Reshaping a nanobody against a Geobacteraceae lipoprotein-sorting protein

The target is an outer membrane lipoprotein-sorting protein from Geobacteraceae: MRHLKTIVRTALAAGLLTAMLSSVCQAEEAASGQLNRIVAAVFAAYGGEQEVAKVRSVVAKGSIVDFMKDKQGAYARYYARPQKLRIEIMPDQGGEVRVLDGMRGWQGSTEALREARPVTIQSMHYQYGYLDLPMGLADRSYGVSYQGRKEYQGKPYDLLHVEVKGAPQLRVFIDPETHLIARVAADFNMGMGSSELSTVYEDFRRVGKVLFPHRLVNYAGNMKLSVISLSELQVNSDIPKEMFAPGMGTYQ

The starting nanobody, numbered sequentially along its chain like the target, is: QVQLQESGGGLVQAGGSLRLSCAASGITLTFTDLAWYRQTPGKQRERIAIIEIDGSIYYVDSVKGRFTISRDDAKNTMYLQMNSLIPEDTAVYYCNLKFHGPYRDTNFWGRGTQVTVSS

Every structure and binding outcome here is a prediction from computer modeling, not a measurement.

Binding-wise, the F99L variant is predicted to be essentially unchanged. In the nanobody's CDR3, F99 rests against the target's M68, M223 and L225, while the smaller leucine reaches only M68. The nanobody settles a little differently, and new contacts, such as its P102 with the target's M190, may offset the losses. The starting sequence remains the baseline.

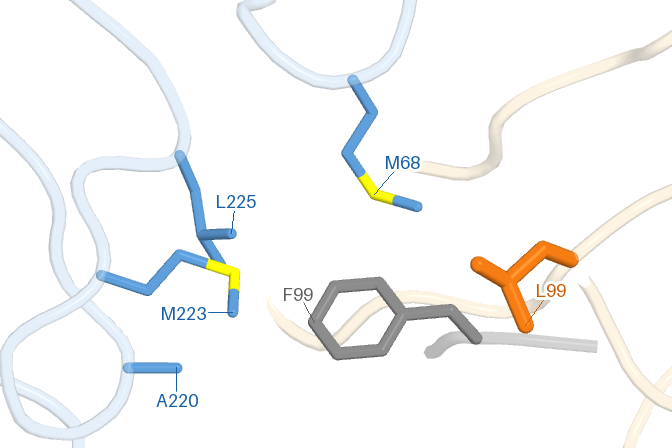
F99L near the target's M68, M223 and L225, with the old side chain gray, the new one orange and target residues blue. The close-ups each come from a single predicted structure, whose polar contacts are dashed; the text follows the consensus of the predictions, so the two can differ.

The next design combines E52P, P102M and F108K, and the predicted effect on binding is unfavorable. No reliable bound arrangement emerges. In the baseline, E52 in CDR2 forms a salt bridge with the target's R117, P102 hydrogen-bonds through its backbone to the target's R98 and Q127, and F108 lies against the target's M68 and K69. Any of these could be disturbed, and the baseline stays.

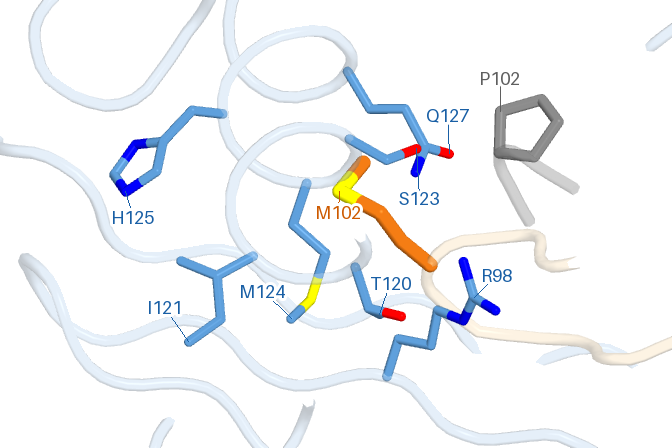
P102M laid onto the earlier design's pose, near the target's R98, S123 and Q127.

The sequence containing P102W alone is expected to bind more loosely. Proline restricts the CDR3 backbone and fits against the target's Q127 and L225. Tryptophan is much bulkier and lacks that restraint, which may be why the model cannot place this variant with confidence. P102 is retained.

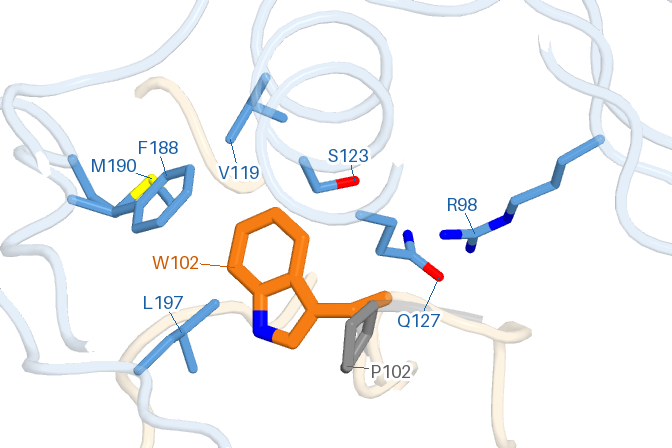
P102W near the target's R98, Q127, F188 and M190.

The computed verdict on D33S, D105E and N107T is roughly unchanged binding. Serine at CDR1 position 33 gives up a salt bridge to the target's R117. In CDR3, the longer E105 trades the target's R98 for R114 and R117, perhaps compensating, while T107 preserves a backbone hydrogen bond to the target's K69. None is carried forward.

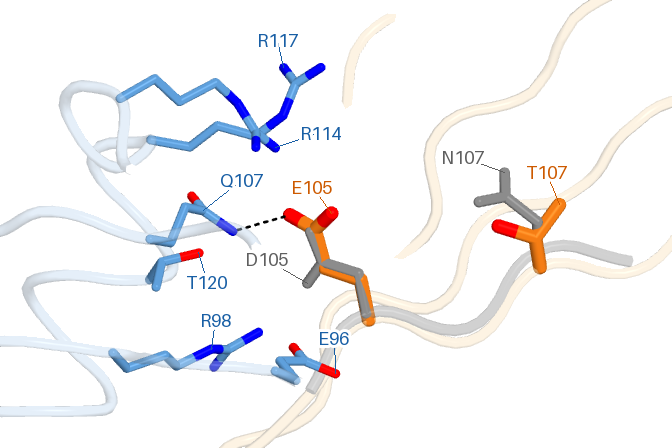
D105E and N107T, with the target's R98, Q107, R114 and R117.

With Y103F, R104E and F108N, predicted binding is impaired. The design has no dependable docked structure, so explanations are tentative. Y103 loses the hydroxyl suited to hydrogen-bonding with the target's D66, and R104's salt bridge to that same aspartate gives way to possible repulsion. Position 108 also loses the ring that meets the target's M68. The baseline holds.

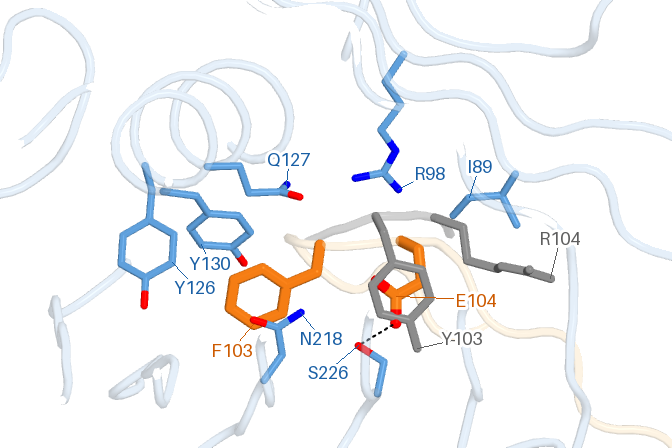
Y103F and R104E near the target's I89, R98, Y130 and S226.

For I53V, the predicted call is strongly favorable. This CDR2 residue touches the target's V119 and M190 both before and after the substitution, and elsewhere the nanobody's P102 loses a contact with the target's Q127. The contacts do not explain the gain, though a slightly smaller hydrophobic side chain may fit more comfortably. I53V joins the baseline.

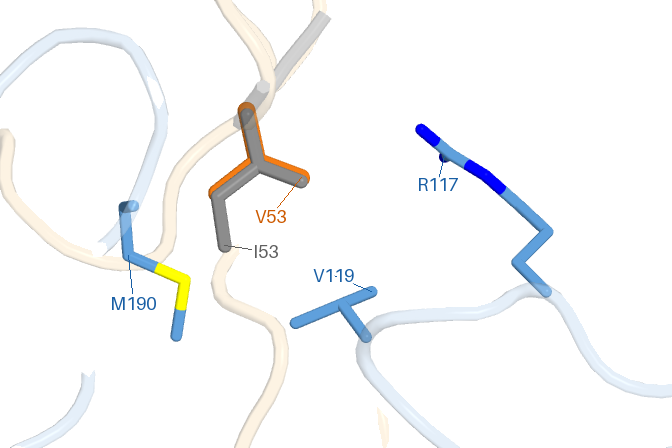
I53V beside the target's R117, V119 and M190.

The sequence containing F31D is predicted to bind far more loosely. F31 in CDR1 sits on a largely hydrophobic target patch made of F188, M190, S195, L197 and A220. Aspartate abandons it to pair with the target's R117, and the nanobody repositions, pulling its V53 off the target's V119. The new salt bridge is apparently a poor exchange for burying a ring, and F31 stays.

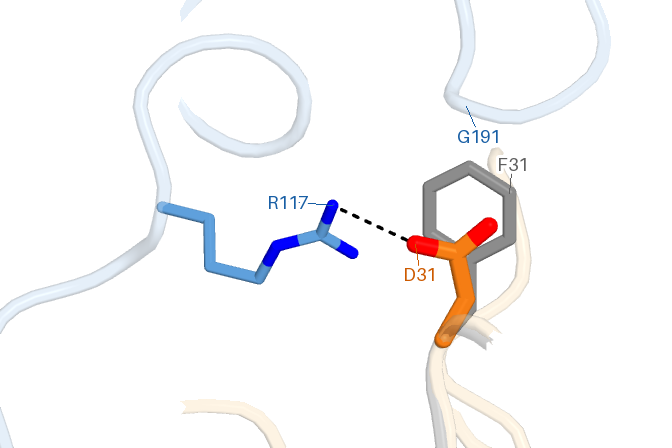
F31D with the old binder laid onto the new pose, near the target's R117 and G191.

The modeled verdict on L29F, T30D and R104T is improved binding. Position 29 makes no consistent contact in either form. Its CDR1 neighbor D30 adds a hydrogen bond to the target's S195. In CDR3, T104 replaces the salt bridge to the target's D66 with a hydrogen bond and touches I89 as well as E96. The nanobody's Y103 and D105 also gain backbone hydrogen bonds to the target. Credit cannot be divided among the substitutions, and all three enter the baseline.

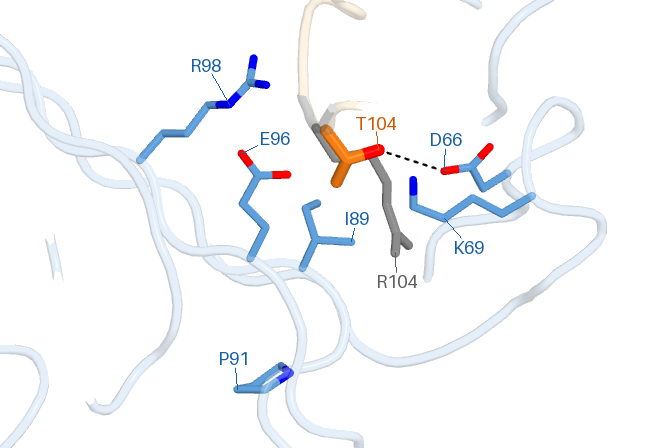
R104T among the target's D66, I89, E96 and R98.

Binding-wise, the variant with E52D, V53A and F99D is predicted to be severely impaired. The model finds no convincing way to seat it. D52 has less reach toward the target's R117, A53 offers less surface to the target's V119 and M190, and D99 brings a charge to a site lined by methionine and leucine. Each is a plausible cause, and none is kept.

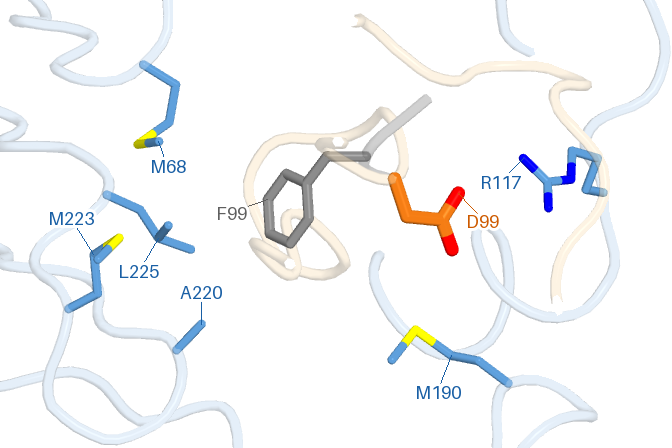
F99D near the target's M68, M223 and L225.

G55A is evaluated next, and the computed call is neutral. Glycine at this CDR2 position only grazes the target's M192, while alanine's methyl group makes fuller contact. That small addition seems to count for little, so the baseline keeps glycine.

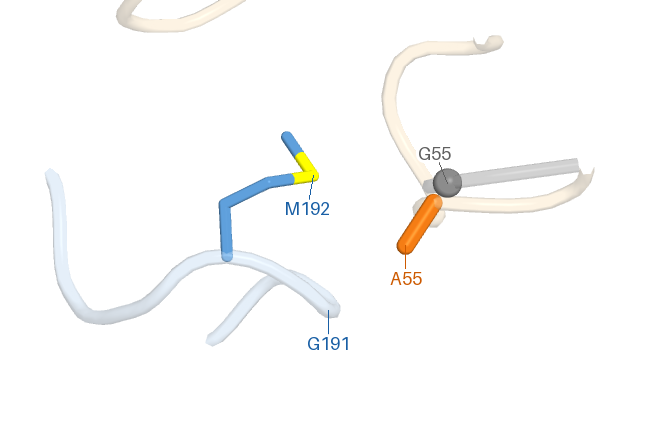
G55A beside the target's G191 and M192.

The sequence containing T104N is expected to bind much more loosely. Asparagine still hydrogen-bonds to the target's D66 and touches E96, but no longer meets I89, and the nanobody's Y103 loses contact with the target's Q127. Threonine's branched shape may help seat this stretch of CDR3, although the modest contact changes only partly explain so large a drop. T104 stays.

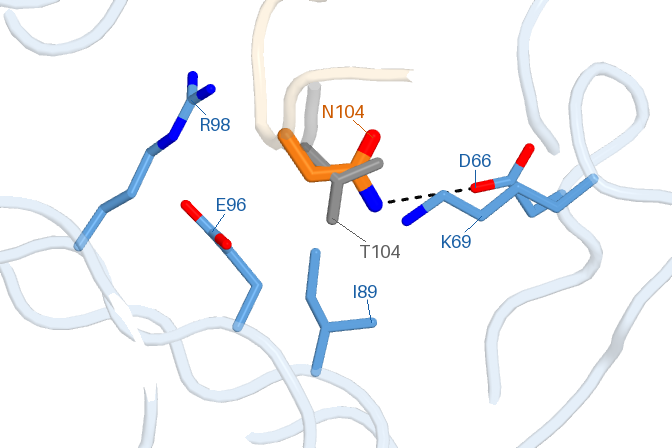
T104N near the target's D66, I89 and E96.

The predicted verdict on Y103D, D105W and T106D is reduced binding. Y103 normally nestles among the target's Y75, I87, I89 and I228 and hydrogen-bonds to Y130. Aspartate there makes many polar contacts, including a salt bridge to the target's R77, but leaves I87 and I89. W105 spreads across the target surface at the cost of a salt bridge to R98, and D106 lands near the target's like-charged E96. Buried charge and repulsion may outweigh the new contacts. The baseline is unchanged.

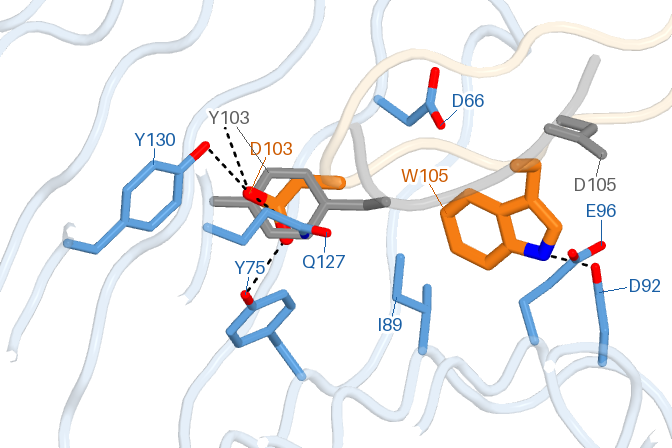
Y103D and D105W, with the target's D66, Y75, I89, E96 and Y130.

For the variant carrying F31V, F99Y and F108Y, modeled binding is greatly impaired. No trustworthy complex is predicted. Valine probably covers less of the target's F188, M190 and L197 than F31 does, and both tyrosines add hydroxyls where phenylalanines meet the target's M68. Their separate effects are unknown, and all are dropped.

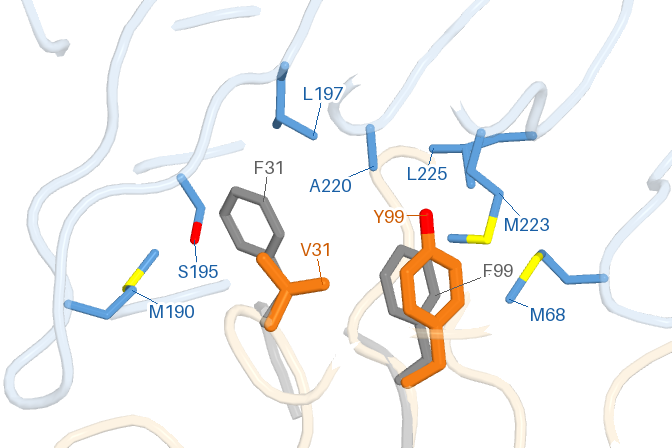
F31V and F99Y laid onto the earlier design's pose, near the target's M68, M190, L197 and M223.

Taken together, I27T, D54Q and F99Y get a strongly unfavorable prediction. I27 in CDR1 leans on the target's M223, which threonine only brushes, and Y99 loses that methionine too. Q54 in CDR2 gains a backbone hydrogen bond to the target's M190, but the nanobody's V53 slips off the target's V119. Poorer hydrophobic contact is a possible cause, though F99L lost M223 without a predicted penalty. The baseline stands.

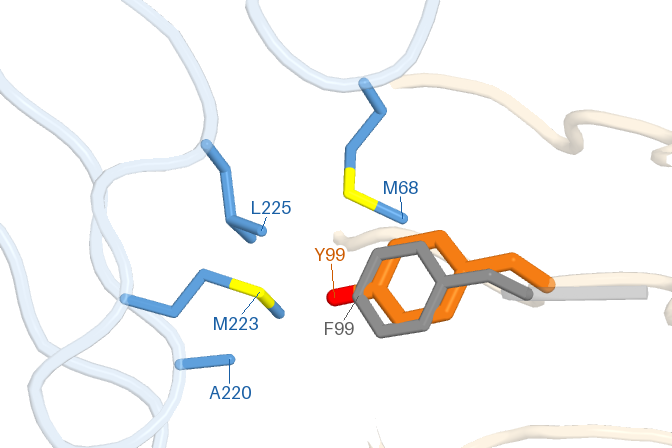
F99Y near the target's M68, A220, M223 and L225.

The sequence containing E52K, Y103L and D105Q is predicted to bind far more loosely. K52 cannot keep the salt bridge to the target's R117, and neutral Q105 forfeits the one to R98. L103 retains its backbone hydrogen bond but loses the target's Y75, I87, I89, I228 and Y130. The nanobody's D30 and F31 shed contacts too. Lost charge pairing and a poorly filled pocket could both contribute, and these substitutions are discarded.

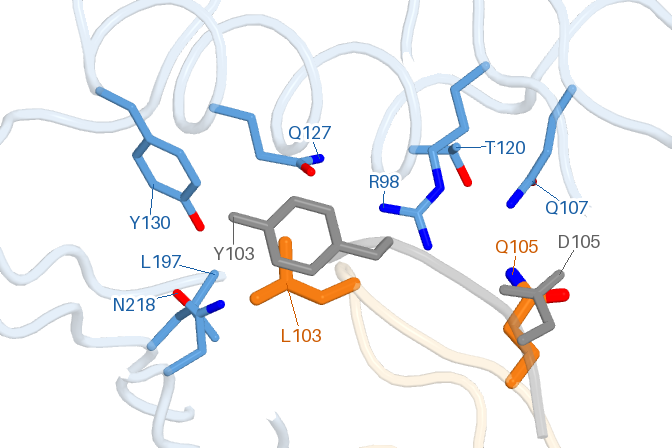
Y103L and D105Q near the target's R98, Q107, Q127 and Y130.

The best design overall carries L29F, T30D, I53V and R104T. It is predicted to bind far better than the start, with moderate confidence in the modeled interface: QVQLQESGGGLVQAGGSLRLSCAASGITFDFTDLAWYRQTPGKQRERIAIIEVDGSIYYVDSVKGRFTISRDDAKNTMYLQMNSLIPEDTAVYYCNLKFHGPYTDTNFWGRGTQVTVSS

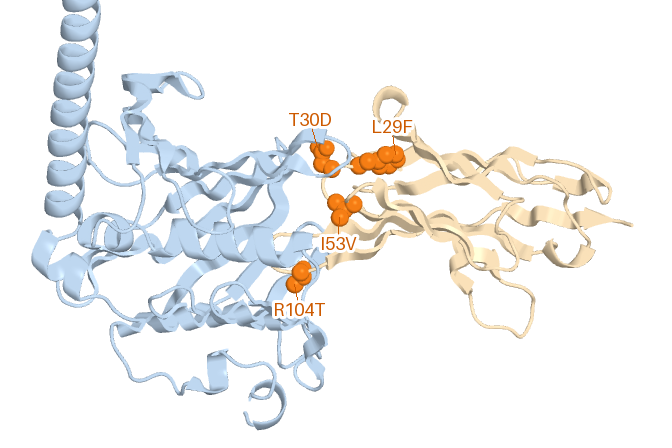
The final complex, with the target pale blue, the binder pale orange and side chains that differ from the start as orange spheres.

Against this target, the predictions favor hydrophobic contact from all three CDRs. F31 covers the target's F188, M190 and L197, and valine beats isoleucine at position 53, beside the target's V119 and M190. Position 99 accepts phenylalanine or leucine next to the target's M68. Further along CDR3, the preferred arrangement is P102, then Y103 in the pocket around the target's Y75, I87 and Y130, then T104 bridging the target's D66 and I89.

The favored design also answers the target's arginines with acids, pairing D33 and E52 with R117, and D105 with R98, while its D30 hydrogen-bonds to the target's S195. These pairings seem to have some flexibility, since D33 can be lost in a design that also carries E105.

The clearest predicted changes to avoid are aspartate at 31, tryptophan at 102 and asparagine at 104, each tested alone. Designs that replace E52 or Y103, or put aspartate or tyrosine at 99, also fare worse, but only combinations were tried. Added contacts alone are a poor guide here: the predictions appear to reward side chains whose size and polarity match their site.